Engineer: The target is a DUF86 domain-containing protein from Cyanobacteriota, or possibly one domain of it: MILSEGNLLIHWFMDAIHQVIRSNYALLADAIQAELMFLSTLSELIEDPTFRESIAEVIYSLGELSDTIDLQRRYLRSR

The starting nanobody, numbered sequentially along its chain, is: QVQLQESGGGLVQAGGSLRLSCAASGNIFSSYGMGWYRQAPGKEREFVAAIRRNGIPRYADSVKGRFTISRDNAKNTVYLQMNSLKPEDTAVYYCASRNKYYWGQGTQVTVSS

In silico complex, binder last:
Amino acid sequence: MILSEGNLLIHWFMDAIHQVIRSNYALLADAIQAELMFLSTLSELIEDPTFRESIAEVIYSLGELSDTIDLQRRYLRSR
Amino acid sequence: QVQLQESGGGLVQAGGSLRLSCAASGNIFSSYGMGWYRQAPGKEREFVAAIRRNGIPRYADSVKGRFTISRDNAKNTVYLQMNSLKPEDTAVYYCASRNKYYWGQGTQVTVSS
Repeated sequence: MILSEGNLLIHWFMDAIHQVIRSNYALLADAIQAELMFLSTLSELIEDPTFRESIAEVIYSLGELSDTIDLQRRYLRSR
Repeated sequence: QVQLQESGGGLVQAGGSLRLSCAASGNIFSSYGMGWYRQAPGKEREFVAAIRRNGIPRYADSVKGRFTISRDNAKNTVYLQMNSLKPEDTAVYYCASRNKYYWGQGTQVTVSS
């Protein structure tokens, strides 16, 4: 037997926590996209191949992180 | 101007195979790693596979062992070999640069049961 009032409070609390987590992932996703745009622009201006390679590796890693964040956001929405 | 162009989509029976291609402009191909994403009707786009400029691949768990990504640097082209296809692989498949800034228009893959 689940107490009706206590159940509603726990459910509401869990929903509020999930909303905070989703909001933080959304902020992080936006920041990563801004950094990807900046690094892509910088890369097109750099002629030194060693520097360009370093930027490319950072872009790849941030893209991978962006994919991971997208997966986590989808998971949280489905709850 | 088209900078990434997918091809090779189509209708295939479950268990079958398809090979997708993505022709990229040389500056995009040489500057970034490349990846494949897919979007099924009514669902959000999801990661499928990516390949580094040095050829090291990465796969989503749902396709690991069935799909193979590869690149041909001479042709500025990335491939996705899709084997053992399932109806749940039905989606529009997009090619993208790893910075997620350049995207193709997509190619439809439909897997009938």

Analyst: All the structures and binding outcomes here are computed, not measured.

Engineer: What does Y32G+K100I do to the nanobody?

Analyst: Predicted binding is much weaker. In the parent sequence, Y32 in CDR1 rests against the target's S40 and I59, while K100 in CDR3 hydrogen-bonds to S66 and forms salt bridges with D67 and D70. The mutant has no reliable bound position. It gives up both an aromatic ring and a positive charge, and either loss could be responsible.

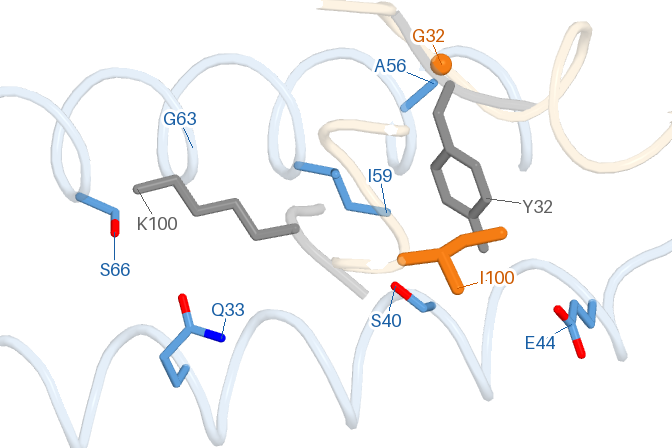
Y32G+K100I is laid onto the parent's pose near target S40, I59 and S66, with old side chains gray, new ones orange and target residues blue. In every panel, a dashed line is a polar contact in that particular model; some don't hold up in repeat predictions, and the text doesn't count them.

Engineer: And G33T, also in CDR1?

Analyst: The modelled interface deteriorates sharply. G33 only grazes the target's Y60, yet with threonine there the nanobody cannot be placed with confidence. There may be no room for a side chain, or the loop may need glycine's backbone flexibility.

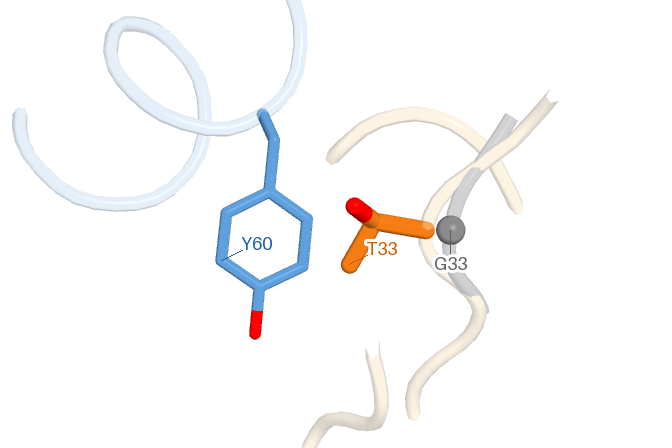
G33T is laid onto the parent's pose beside target Y60.

Engineer: How does S31M+R52K fare?

Analyst: It is a better predicted binder and becomes the parent sequence. S31 in CDR1 lies at the very edge of contact with the target's R52 and A56, whereas the longer methionine settles against target E44. In CDR2, K52 keeps arginine's salt bridge to target E57 and its contact with Y60. The visible change is at position 31, but the replacements come together, so neither can take the credit alone.

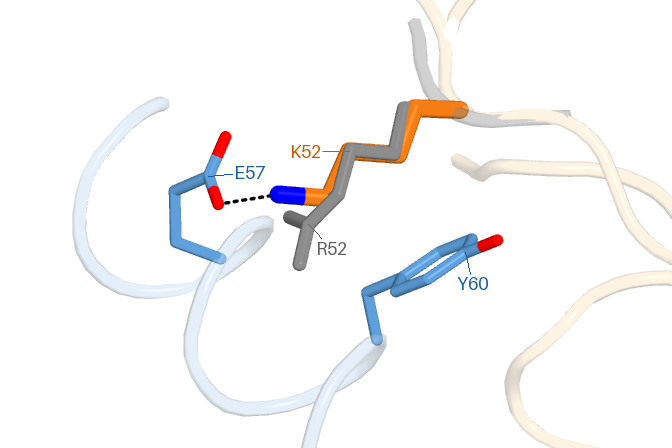
R52K is shown with target E57 and Y60.

Engineer: What about R98L in CDR3?

Analyst: That is expected to reduce affinity greatly. R98 lies along the target's Y60, G63 and E64 and forms a salt bridge with D67. With leucine, no dependable binding geometry emerges. A branched, hydrophobic side chain may be a poor match for a site bordered by acidic groups.

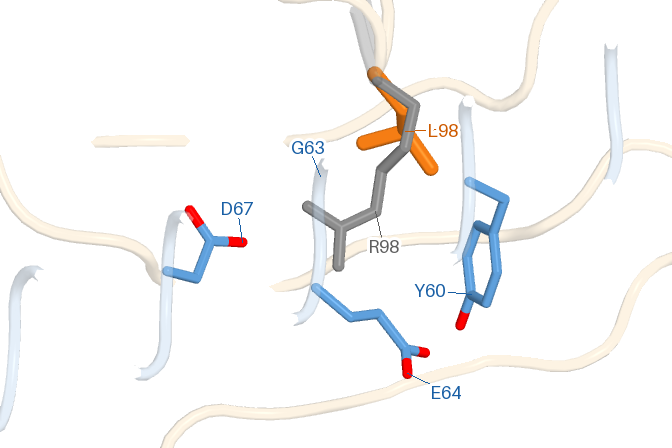
R98L is shown with target Y60, G63, E64 and D67.

Engineer: What happens with Y101W+Y102F, further along that loop?

Analyst: Predicted binding is reduced. Y101 hydrogen-bonds to the backbone of target Q33 and nestles against Q33, L36 and M37. Tryptophan loses those contacts and leans on S40 instead, while phenylalanine drops Y102's faint contact with target E44. Both positions stay aromatic, so shape or the tyrosine hydroxyls may matter, though the two effects cannot be separated.

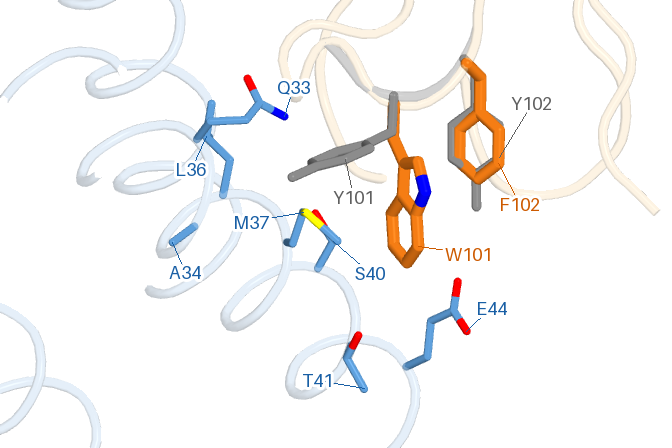
Y101W+Y102F is shown with target Q33, L36, M37, S40 and E44.

Engineer: Does I56V in CDR2 make a difference?

Analyst: Predicted binding is essentially unchanged. Isoleucine and valine both just brush the target's Y60, so trimming this peripheral side chain by a carbon seems to matter little. The parent sequence keeps I56.

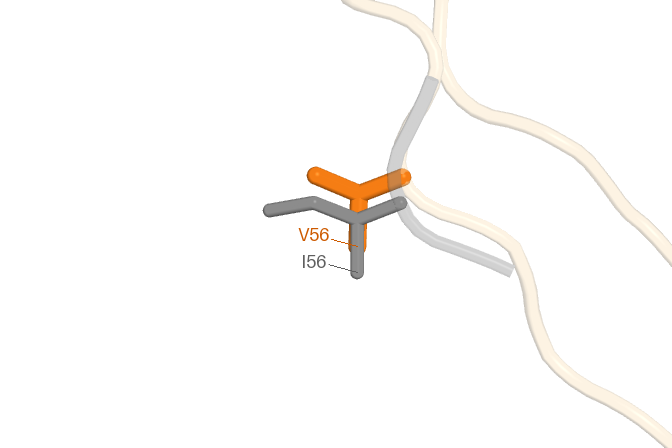
I56V is shown with no target residue close enough to be drawn.

Engineer: What is the result of K100Q?

Analyst: This mutant is a far poorer predicted binder, with no settled position on the target. Glutamine can still donate hydrogen bonds, as K100 does to target S66, but it cannot form lysine's salt bridges with D67 and D70. That points to a need for positive charge here, and it fits the earlier mutant containing K100I.

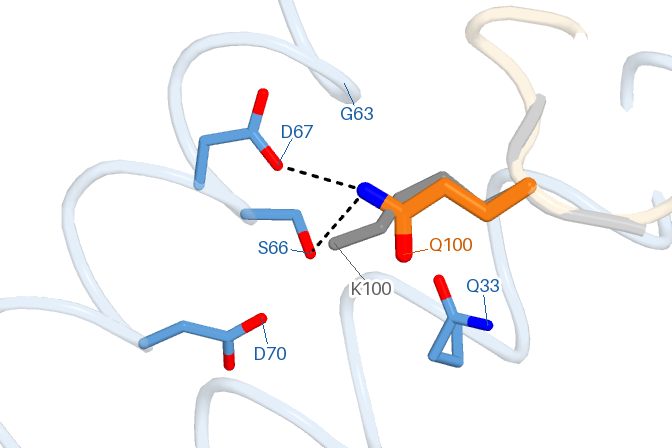
K100Q is shown with target S66, D67 and D70.

Engineer: How about K52R+Y101G?

Analyst: The modelled interface deteriorates. Arginine at 52 keeps the contacts with target E57 and Y60, adding a salt bridge to E64 and a hydrogen bond to S61. Nearby, the nanobody's M31 reaches target S43 and its Y32 hydrogen-bonds to E44 and the S40 backbone, although R98 loses touch with E64. Glycine at 101, however, gives up all of tyrosine's contacts with target Q33, L36 and M37. That loss may outweigh the gains, but this pair does not isolate it.

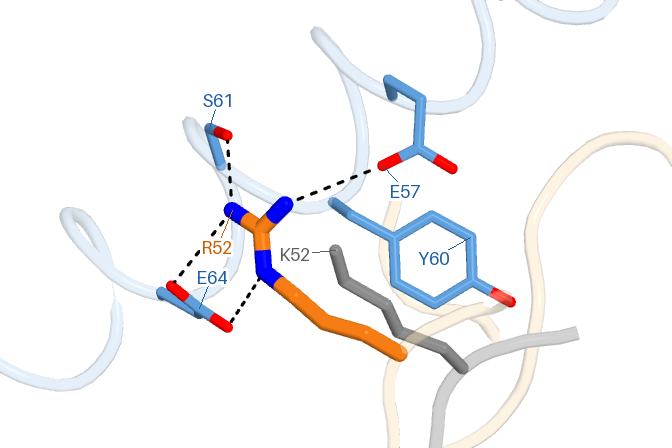
K52R is shown with target E57, Y60, S61 and E64.

Engineer: And Y102A by itself?

Analyst: Predicted binding is weaker. Y102 only skims target E44, alanine makes no lasting contact, and the nanobody's M31 gains one with target S43. These small shifts do not explain the result. The tyrosine may help support the shape of CDR3.

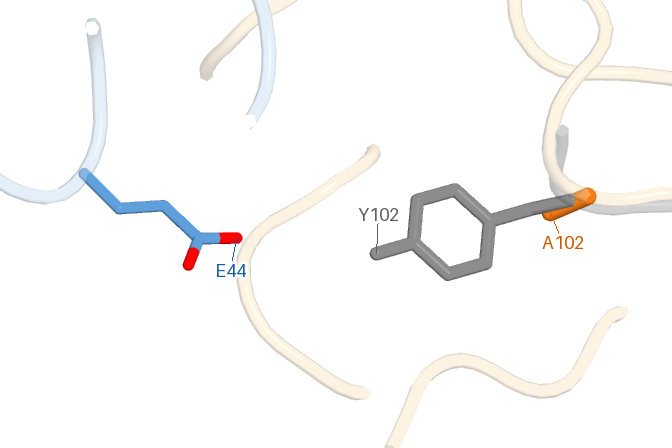
Y102A is shown with target E44.

Engineer: What does R98S do?

Analyst: It is expected to enhance affinity, and it joins the parent sequence. Serine keeps the contact with target Y60 but gives up those with G63, E64 and D67. The nanobody's R58 now forms a salt bridge with D67 and hydrogen-bonds to Y60, while its K100 moves against G63 and loses the bridge to D70.

Engineer: How does that square with R98L?

Analyst: Both remove the charge, so charge loss alone cannot account for the leucine result. A plausible reading is that small, polar serine leaves room for R58 to reach target D67, while leucine puts hydrophobic bulk in the same space.

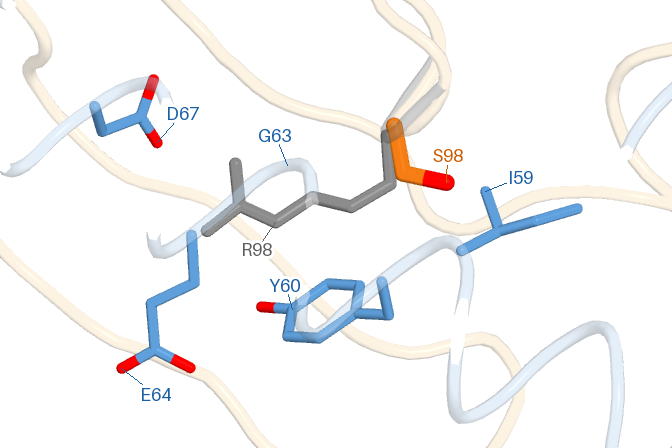
R98S is shown with target Y60, G63, E64 and D67.

Engineer: What comes of G33R?

Analyst: Predicted binding is greatly reduced. Glycine's slight contact with target Y60 gives way to a complex that cannot be modelled with confidence. Arginine might seem suited to the nearby target E64 and D67, but as with threonine, the likelier issue is space or backbone shape.

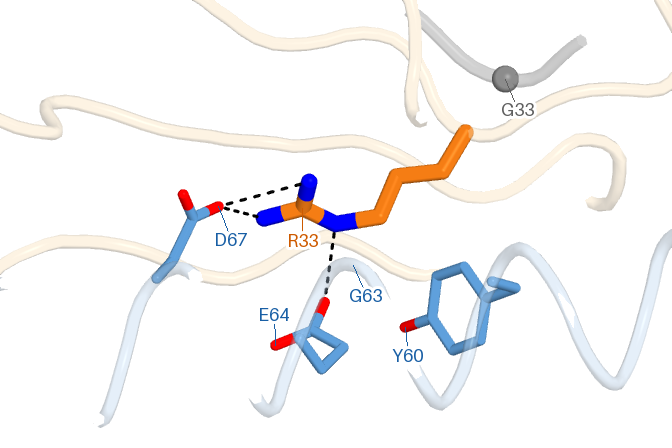
G33R is shown with target Y60, G63, E64 and D67.

Engineer: And R58N in CDR2?

Analyst: The mutant is a poorer predicted binder. R58 hydrogen-bonds to target Y60, lies against Y60 and E64, and pairs with D67. Asparagine retains only glancing contact with Y60 and E64. It is polar, but probably too short and without the charge to do arginine's job.

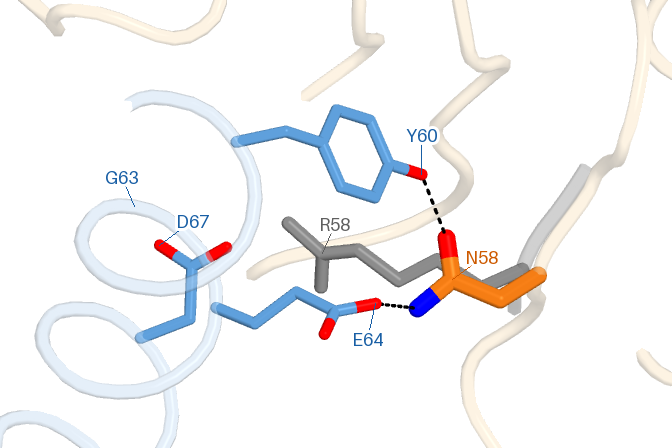
R58N is shown with target Y60, G63, E64 and D67.

Engineer: What is the effect of M31F?

Analyst: The modelled interface improves, and F31 is carried forward. Methionine rests on target E44, whereas phenylalanine fits against the target's S43, R52, I55, A56 and I59. This helical patch offers hydrophobic side chains and the aliphatic stem of an arginine, which plausibly suit a broad, rigid ring. As the only replacement, it accounts for the predicted gain.

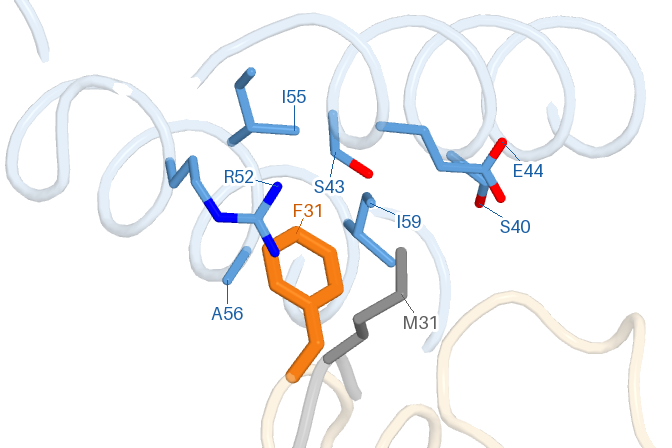
M31F is shown with target S43, E44, R52, I55, A56 and I59.

Engineer: How does R53G+R58H turn out?

Analyst: Predicted binding is far weaker. In the parent sequence, R53 in CDR2 pairs with target E53, and R58 engages Y60, E64 and D67. The mutant finds no convincing placement. Glycine has no side chain, and histidine is short and mostly neutral, so both salt bridges are probably lost. How much each replacement contributes is unresolved.

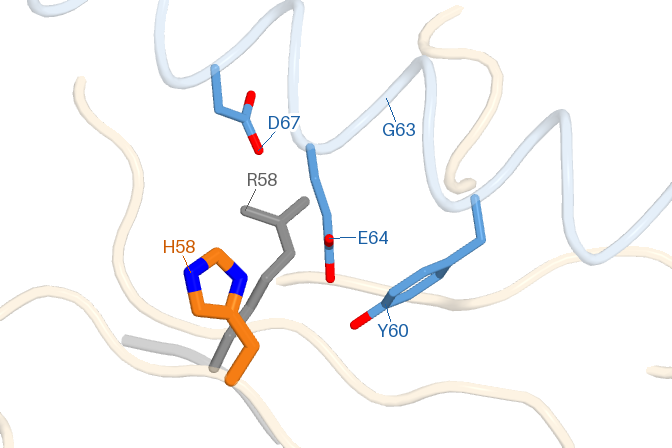
R58H is shown with target Y60, G63, E64 and D67.

Engineer: What about R53L alone?

Analyst: It is expected to reduce affinity. The salt bridge with target E53 disappears, and leucine merely grazes A56. The nanobody's F31 also loses its contacts with target S43, A56 and I59. This suggests that R53 both supplies a charge pair and helps keep the neighbouring CDR1 seated.

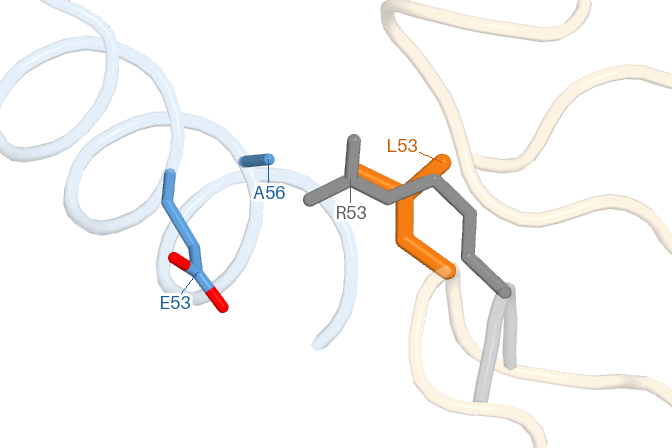
R53L is shown with target E53 and A56.

Engineer: And K52R+P57T, both in CDR2?

Analyst: Predicted binding is reduced. This time arginine at 52 stays against target Y60 but lacks lysine's salt bridge to E57. Neither proline nor threonine at 57 makes steady contact. The nanobody's R58 loses its hydrogen bond to Y60 and gains a salt bridge with E64, while K100 trades its hydrogen bond to S66 for one to the G63 backbone. Arginine reaches target E57 in earlier designs, so removing proline may be reshaping the loop, but the pair leaves that uncertain.

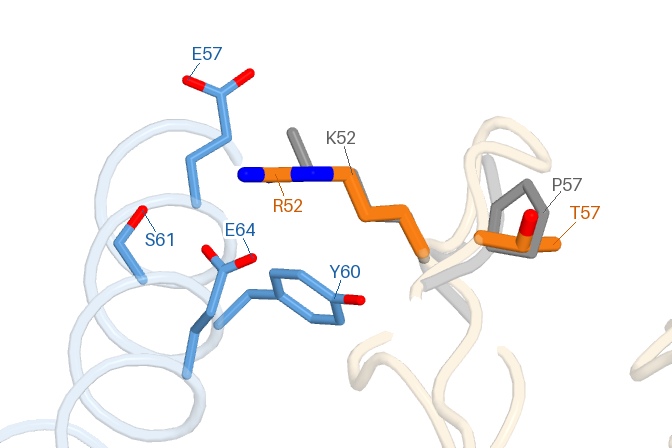
K52R+P57T is shown with target E57, Y60, S61 and E64.

Engineer: What does G33K give?

Analyst: It gives a much poorer predicted binder. Where glycine sits lightly beside target Y60, lysine leaves the nanobody without a well-defined bound position. Threonine, arginine and lysine differ in length and charge but share this outcome, which suggests that having a side chain here is itself the problem.

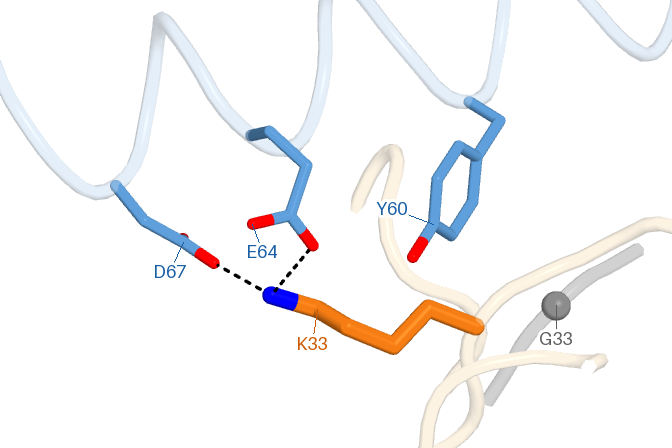
G33K is shown with target Y60, E64 and D67.

Engineer: What happens with R58Y?

Analyst: The modelled interface deteriorates severely, and no trustworthy arrangement replaces R58's contacts with target Y60, E64 and D67. Tyrosine cannot form the salt bridge, and its rigid ring may also crowd the site. That could explain why it costs more than the smaller asparagine.

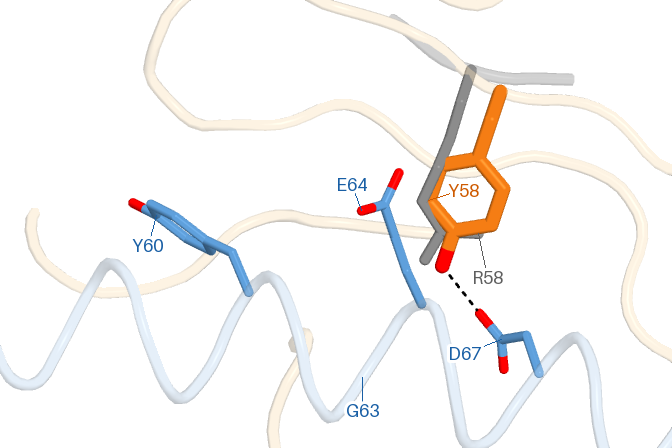
R58Y is shown with target Y60, G63, E64 and D67.

Engineer: Which design is best overall?

Analyst: The one carrying S31F+R52K+R98S relative to the start. Its predicted binding is far stronger, although the modelled interface is only moderately confident. Its sequence is: QVQLQESGGGLVQAGGSLRLSCAASGNIFSFYGMGWYRQAPGKEREFVAAIKRNGIPRYADSVKGRFTISRDNAKNTVYLQMNSLKPEDTAVYYCASSNKYYWGQGTQVTVSS

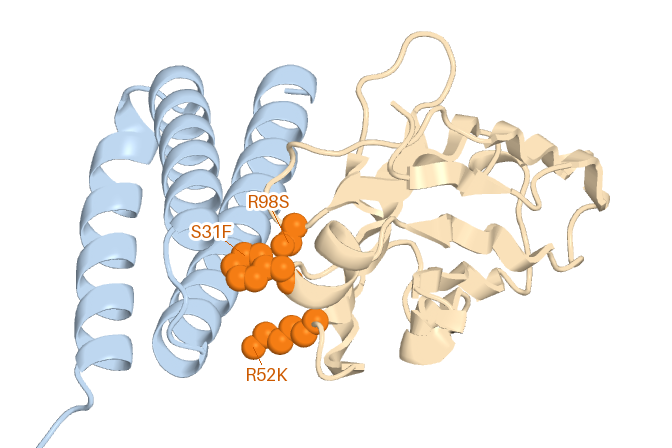
The final complex is shown with the target pale blue, the nanobody pale orange and the side chains that differ from the start as orange spheres.

Engineer: So what does this target want from a binder?

Analyst: The predictions favor positive side chains facing its acidic helical surface. The nanobody's K52 pairs with target E57, R53 with E53, and both R58 and K100 with D67. Single replacements support the charges at 53, 58 and 100, while lysine's advantage over arginine at 52 is never isolated.

They also favor aromatic residues on the less charged patches: F31 against target I55, A56 and I59, Y32 at S40 and I59, and Y101 at M37. The evidence is direct for F31, but comes only from paired replacements for the other two. Tyrosine is preferred to alanine at 102 despite making little contact. The nanobody's N99 hydrogen-bonds to target Q33 and S40. In its framework, Y37 and F47 meet target D67, and E44 and E46 pair with target R77 and R74, though none of these positions is varied.

Near target Y60, the predictions favor small residues, with glycine at 33 and serine at 98. They argue against adding a side chain at 33, placing leucine at 98, or removing the charge at 53, 58 or 100.